# Shaping a minibinder for a CENP-V/GFA domain

An arginine on one of the target's strands marked this site, offering a positive charge beside a hydrophobic patch. The target was a CENP-V/GFA domain-containing protein from Pseudomonadota, and its partner was a 93-residue minibinder. All structures and binding outcomes here were computed, with no experiment behind them.

Target sequence: MAITGGCLCGAVRFAIEAEAPIGVRQCWCRVCQRLGAGSGTVNAIFASEAVTVSGPLTDYVSTADSGSVMHRRFCARCGTPVFSEAEPRPHQIVVRAGTLDDPELAPPGAVIWTKSAPSWACFDPSLPLIEGQAPPAAS

Starting binder: GGGPSKEQKEMAKEMYEIALELAKEYDPEGAKELEELLKKSKSMSFEEYMKEFAKIAYKVIFSKASNSKKARELYRKYGYTLDYYEFPTFDFD

Here is the predicted structure of the unmutated complex.
């Protein structure tokens, strides 16, 4: 069984050896707002080794405030954001849910970084809404 | 007093039990690492223990047991806790 997807122009295609994402979040941080043309990104989390990909990817490399090197990968032809990976987490890959052939496979389980969302943003109120990255409950 | 609450102790115990069961099935080296961590836990703060636990658990979940329903359930239930202990708050997507 495989979850499949690709970019807008079809030059990048991927297959994922998985029945479902390990987790799914909609992120409203300012980076994800820029990547998602304003509405953030829905990020489906998979094991890196489960993903095979073909086609021309461009890799945008940056260093987060923590010092972690982040890779954000896009179709080199059409610009569709496809993947994100962090070097400290080599076994985890984020796939942008909008690139899935069947988007019903990636329903968000939470909305994160709501603190950064613009006042016009609209959230599913039945989901956990988390101001930043979700800390564990204390006490 | 900075020690863990009763709820945090119960959570950590459940997380450990599930992660160990997964590791025994899919990642015997990870299982050994978890057992060694538990032995050393008496000399660790709760925060130190959880940080080391999260490193091992992520490896088990994402590199060895990634197609397991149990791994998906562990991450669904406790993924936010694992994220908190393993990653700085600004490393996200």
């Amino acid at each position: 069984m495989a979850i499949t997807g690709g970019c807008l122009c079809g030059a990048v295609r991927f297959a994922i050896e998985a029945e479902a994402p390990i987790g799914v979040r909609q992120c409203w941080c300012r980076v994800c707002q820029r990547l998602g043309a304003g509405s953030g990104t829905v990020n489906a989390i998979f094991a890196s080794e489960a993903v095979t990909v073909s086609g021309p990817l461009t890799d945008y490399v940056s260093t987060a405030d923590s010092g972690s090197v982040m890779h954000r990968r896009f179709c080199a032809r059409c610009g569709t954001p496809v993947f994100s990976e962090a070097e400290p987490r080599p076994h985890q890959i984020v796939v942008r849910a909008g690139t899935l052939d069947d988007p019903e496979l990636a329903p968000p389980g939470a909305v994160i970084w709501t603190k950064s969302a613009p006042s016009w943003a609209c959230f599913d109120p039945s989901l956990p809404l988390i101001e930043g990255q979700a800390p564990p409950a204390a006490s | 007093g900075g020690g863990p609450s009763k709820e945090q102790k119960e959570m950590a115990k459940e997380m450990y039990e599930i992660a160990l069961e997964l590791a025994k099935e899919y990642d015997p080296e990870g299982a050994k690492e978890l057992e060694e961590l538990l032995k050393k836990s008496k000399s660790m703060s709760f925060e130190e223990y959880m940080k080391e636990f999260a490193k091992i658990a992520y490896k088990v979940i994402f590199s060895k047991a990634s197609n397991s329903k149990k791994a998906r359930e562990l991450y669904r239930k406790y993924g936010y806790t694992l994220d908190y202990y393993e990653f700085p708050t600004f490393d996200f997507d």

Each trial altered the incumbent, the best design so far. Substituted positions always belong to the binder.

## 1. Positions 63 and 90

Two loop substitutions came together: S to T at position 63, which touched target H91, and F to Y at position 90, which touched target W113. With both, the binder was predicted to bind more tightly and became the incumbent. Each residue kept its partner, while binder N67 lost a hydrogen bond, so the contacts did not readily explain the gain.

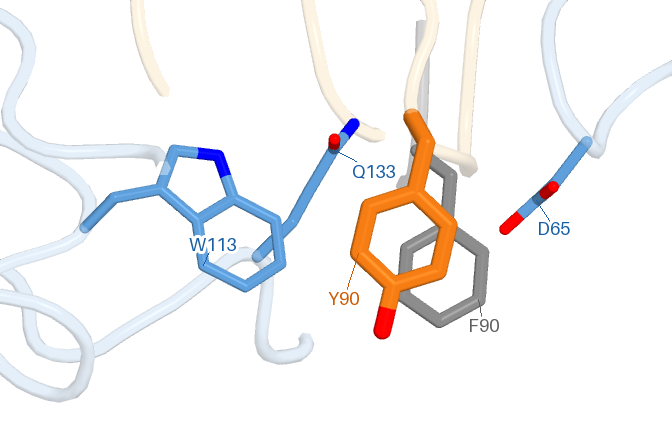
F to Y at position 90, with the old side chain gray, the new one orange, and target D65, W113 and Q133 blue. Each close-up shows one of several predicted models, with close polar atoms joined by dashes; a bond that most other predictions lack is treated as absent in the text.

## 2. Position 80

Y to Q at position 80 replaced a helix 4 ring that lay against target I130 and P136 and hydrogen-bonded to the A134 backbone. The binder ended up with worse predicted binding, and the incumbent stayed. Glutamine touched target I130 and A134 but lacked the hydrogen bond and the P136 contact, losses that may have mattered in this background.

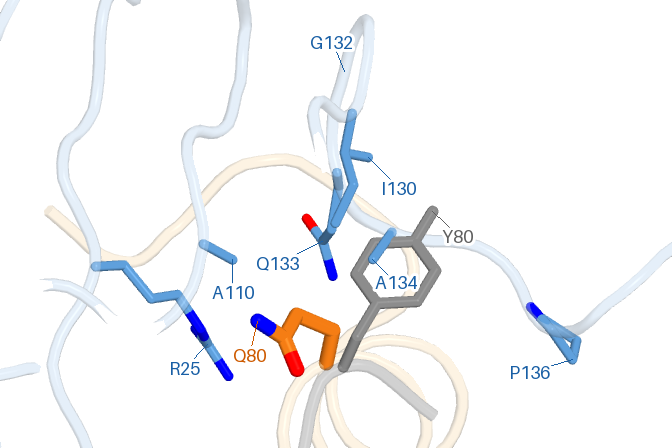
Y to Q at position 80, near target I130, A134 and P136.

## 3. Positions 58, 80 and 89

Y to Q at position 80 returned alongside Y to E at position 58, in helix 3, and T to D at position 89, in the tail. Y58 had hydrogen-bonded to target Q92, and T89 had touched target S66. Predicted binding was better than the incumbent's, and all three were kept.

E58 retained the bond to target Q92, Q80 now hydrogen-bonded to the target's strand arginine, R25, and D89 made a backbone hydrogen bond to target Q133. Either the companions changed what glutamine could do, or they outweighed its cost.

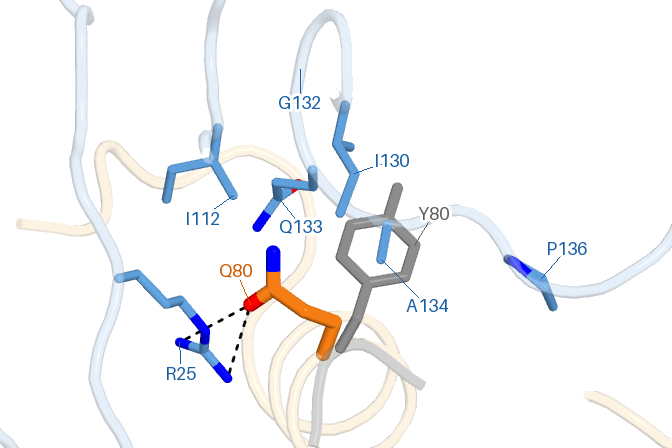
Y to Q at position 80, near target R25, I130 and Q133.

## 4. Positions 7 and 62

E to M at position 7, which grazed target A137, accompanied F to N at position 62, whose helix 3 ring nestled among target I22, I45, F46, H91 and Q92. With these, the binder was predicted to bind far less tightly and was dropped. It could not be placed reliably, probably because a small polar amide could not fill that largely hydrophobic patch, although neither substitution was tested alone.

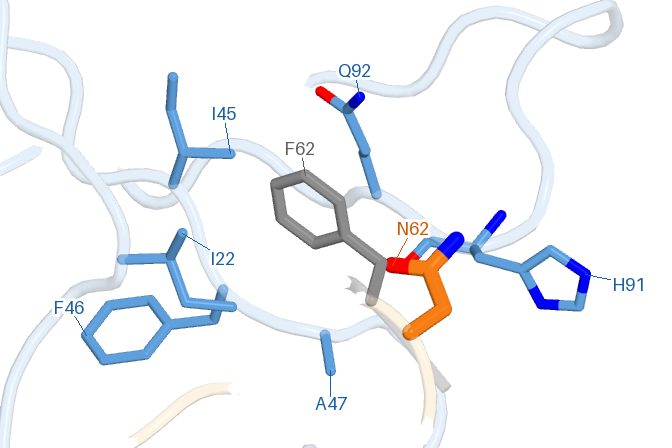
F to N at position 62, laid onto the earlier pose near target I22, I45 and F46.

## 5. Positions 79 and 83

Helix 4 received G to N at position 79, which skimmed target R25, and D to R at position 83, which formed a salt bridge with it. The modelled binder ended up binding far worse and was discarded. No dependable pose emerged. Charge repulsion was a plausible cause, as was crowding where glycine had been.

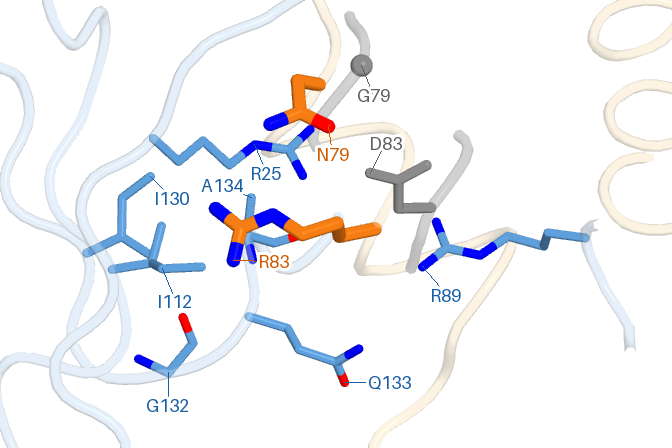
D to R at position 83 and G to N at position 79, laid onto the earlier pose near target R25 and R89.

## 6. Position 8

Q to E at position 8 charged a helix 1 residue that had no lasting target contact. Predicted binding was on par with the incumbent's, which stayed. Glutamate found no partner either, which likely explained the indifference.

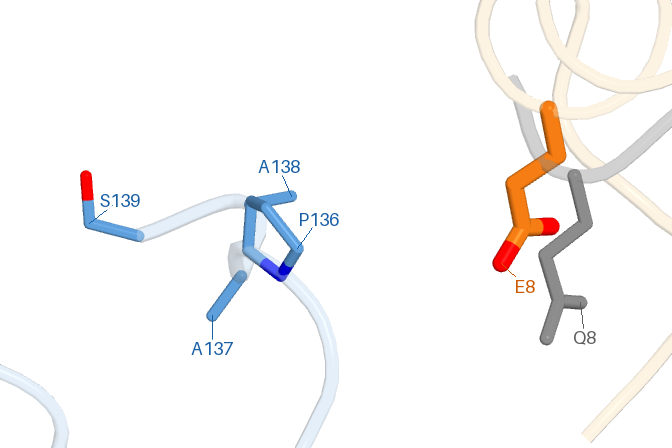
Q to E at position 8, near target A137 and A138.

## 7. Position 93

D to G at position 93 removed a side chain from the tail's end, where aspartate touched target C32, formed salt bridges with target R72 and R96, and hydrogen-bonded to target S84. With glycine, the binder was predicted to bind about as tightly, and aspartate was retained. Backbone hydrogen bonds now reached the same arginines and serine, perhaps compensating for the side chain.

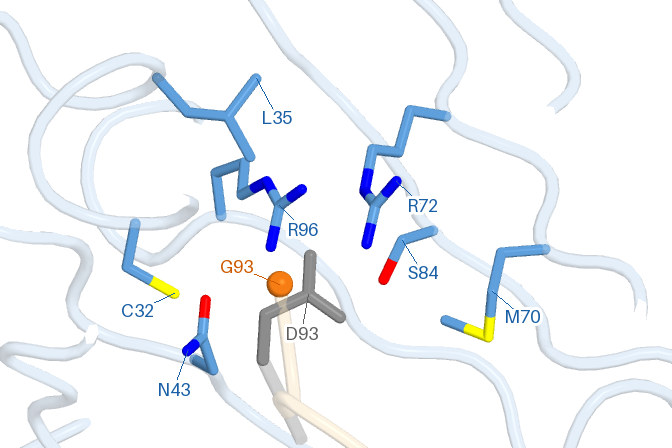
D to G at position 93, near target R72, S84 and R96.

## 8. Positions 47, 75 and 80

This trial combined E to T at position 47, off the interface, with Y to F at position 75 and Q to Y at position 80, both previously hydrogen-bonded to target R25. The modelled binder ended up binding about as well, so none was kept. F75 still rested on target I22, G23, R25 and I45. Both side-chain bonds to R25 vanished, possibly offset by new ones from Y80 to the target backbone at G132 and A134.

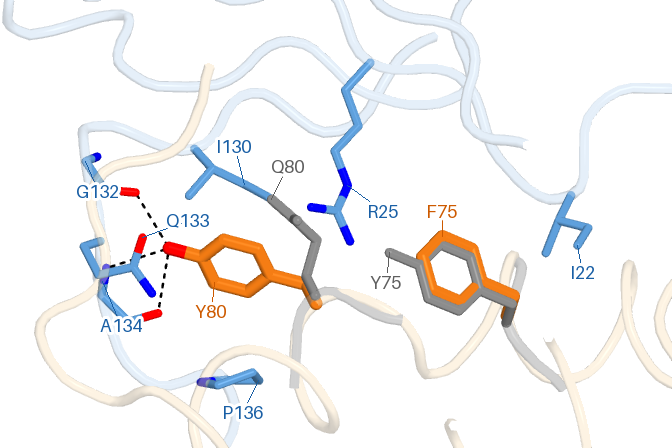
Q to Y at position 80 and Y to F at position 75, near target I22, R25 and I130.

## 9. Positions 8, 22 and 30

Q to E at position 8, L to Y at position 22 and G to V at position 30 altered residues in helices 1 and 2 that lacked stable target contacts. Predicted binding was far worse than the incumbent's, and the variant, which had no reliable pose, was dropped. Since E8 alone had been neutral, added bulk at 22 or 30 may have disturbed the binder's fold.

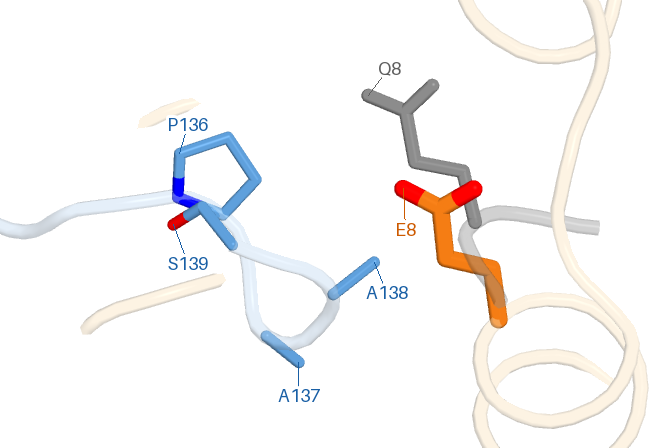
Q to E at position 8, near target P136 through S139.

## 10. Position 54

A to S at position 54 added a hydroxyl in helix 3, where alanine had no regular target partner. With serine, the binder was predicted to bind more tightly and became the incumbent. S54 had no partner either. Binder D93 gained packing against target S84 and binder F92 left target R25, but the cause remained unclear.

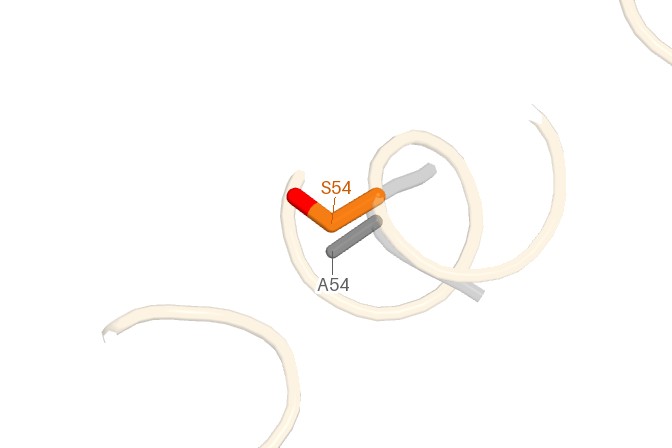
A to S at position 54, with no target residue close enough to draw.

## 11. Position 86

E to A at position 86 removed a helix 4 charge that made no persistent target contact. The binder ended up with better predicted binding, and alanine was carried forward. It also stayed off the target, but binder D83 gained a hydrogen bond to target Q92, and binder D91 a backbone one to target R89. The benefit may have come from a resettled tail.

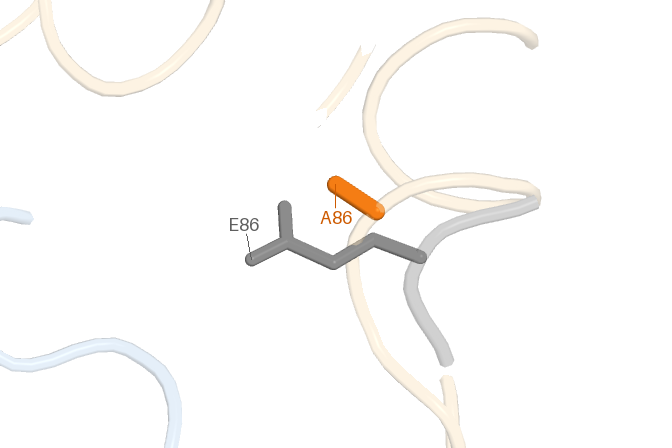
E to A at position 86, with no target residue within drawing range.

## 12. Positions 8, 87 and 92

Q to E at position 8 came with F to Y at position 87 and F to D at position 92. Q8 had touched target A138, and both rings had leaned on target R89. Predicted binding was on par with the incumbent's, which remained. Y87 added a hydrogen bond to the target's P88 backbone, and D92 a salt bridge to target R72. Losing both bonds gained in trial 11 may have cancelled these.

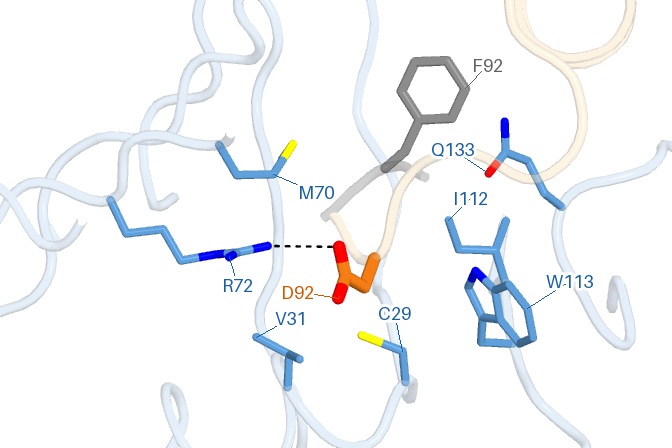
F to D at position 92, near target V31, R72 and Q133.

## 13. Positions 58, 72 and 89

The substitutions were E to V at position 58, R to P at position 72 and D to Q at position 89. The old residues had bonded to target Q92, E19 and R89, respectively. With these changes, the binder was predicted to bind less tightly and was set aside. The hydrogen bond to Q92 and both salt bridges disappeared, and proline may have strained helix 4. Any of these could have contributed.

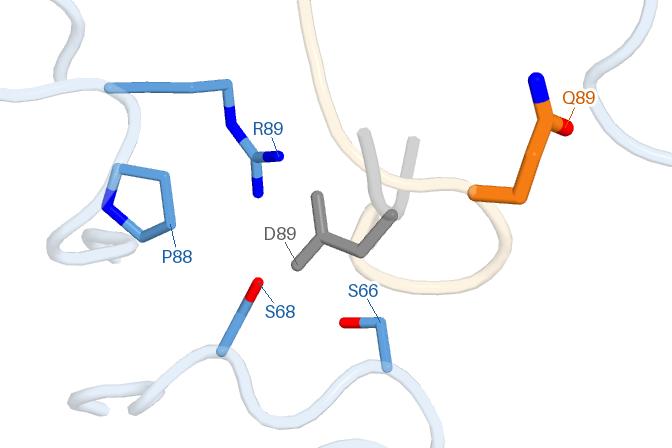
D to Q at position 89, near target S66, S68 and R89.

## 14. Positions 62, 63 and 93

F to I at position 62, on the hydrophobic patch, joined T to L at position 63, against target H91, and D to Q at position 93, beside target R72 and R96. The modelled binder ended up binding far worse and was rejected. I62 lost target I45 and F46, L63 kept its contact, and Q93 lacked the salt bridges. Because glycine had been tolerated at 93, the missing ring was the leading suspect.

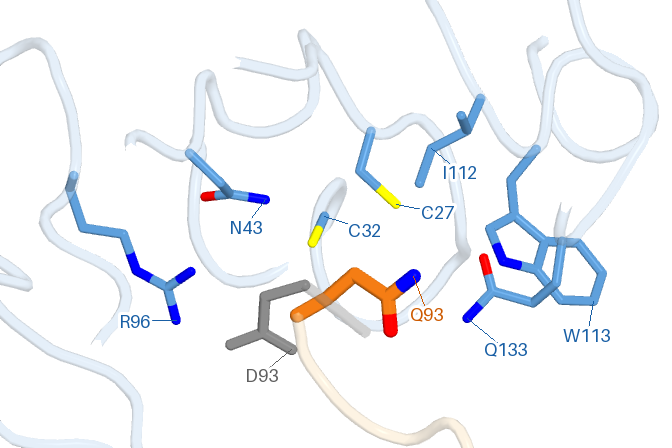
D to Q at position 93, near target C27, C32 and R96.

## 15. Positions 67, 84 and 90

N to H at position 67, which brushed target E17 and A18, accompanied Y to F at position 84, on target A134 and P135, and Y to W at position 90, on target Q133. Predicted binding was far worse than the incumbent's, so none was adopted. H67 and F84 kept their contacts, but W90 moved to target R89, and binder Q80, D83 and D91 lost hydrogen bonds. The larger ring may have displaced the tail.

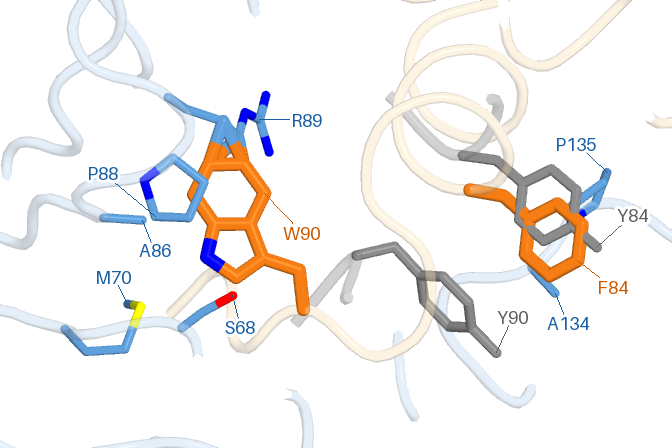
Y to W at position 90 and Y to F at position 84, near target R89, A134 and P135.

## 16. Position 5

S to N at position 5 changed a loop residue that only grazed target A138. With asparagine, the binder was predicted to bind about as tightly, and the incumbent stood. N5 made no lasting contact, suggesting a peripheral position.

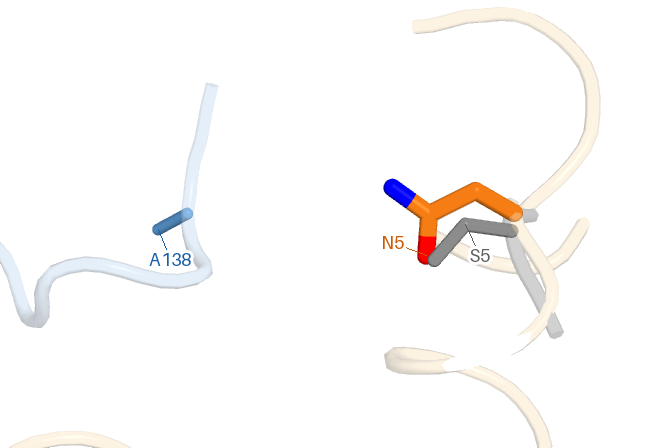
S to N at position 5, near target A138.

## 17. Positions 31, 58 and 80

A to L at position 31, off the interface, came with E to Y at position 58 and Q to Y at position 80, which had hydrogen-bonded to target Q92 and R25, respectively. The binder ended up with worse predicted binding and was not kept. Y58 bonded to the Q92 backbone, while Y80 lay on target R25, A110 and I130 without hydrogen bonds. Those missing bonds may have mattered, though Y80 had been tolerated in trial 8 and its companions could share the blame.

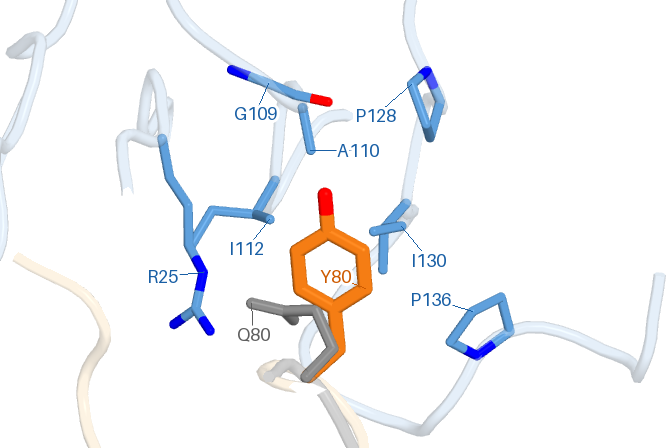
Q to Y at position 80, near target R25, A110 and I130.

## What the target wanted

The best design came from trial 11 and was predicted to bind far better than the start. It carried T63, Y90, E58, Q80, D89, S54 and A86.

Final binder: GGGPSKEQKEMAKEMYEIALELAKEYDPEGAKELEELLKKSKSMSFEEYMKEFSKIAEKVIFTKASNSKKARELYRKYGQTLDYYAFPDYDFD

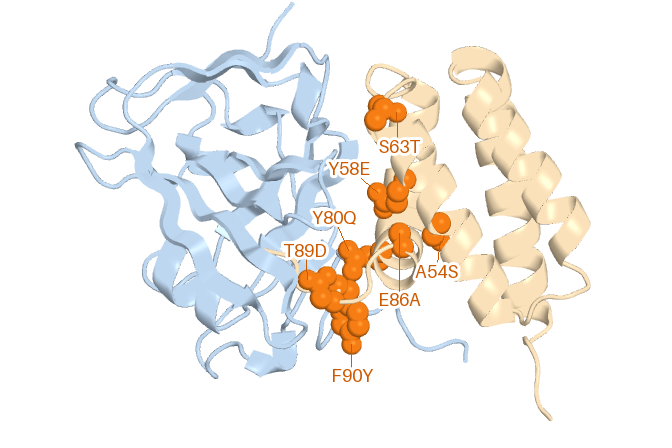
The final complex, with the target pale blue, the binder pale orange, and side chains that differ from the start as orange spheres.

The predictions favored aromatic rings at binder positions 62 and 75, over target I22 and I45. Around target R25 they favored an acid at 83 and, in company with E58 and D89, glutamine at 80. The preferred design also paired binder R72 with target E19, binder D89 with target R89, binder E58 with target Q92, and binder Y90 with target Q133.

Much of this evidence came from grouped substitutions. Only S54 and A86 improved predicted binding alone, and both did so without steady target contact. Positions 5 and 8 tolerated the polar replacements tried, and 93 tolerated glycine. The predictions disfavored variants that lost the ring at 62, reversed the charge at 83, put proline at 72 or tryptophan at 90, or added bulk at 22 and 30.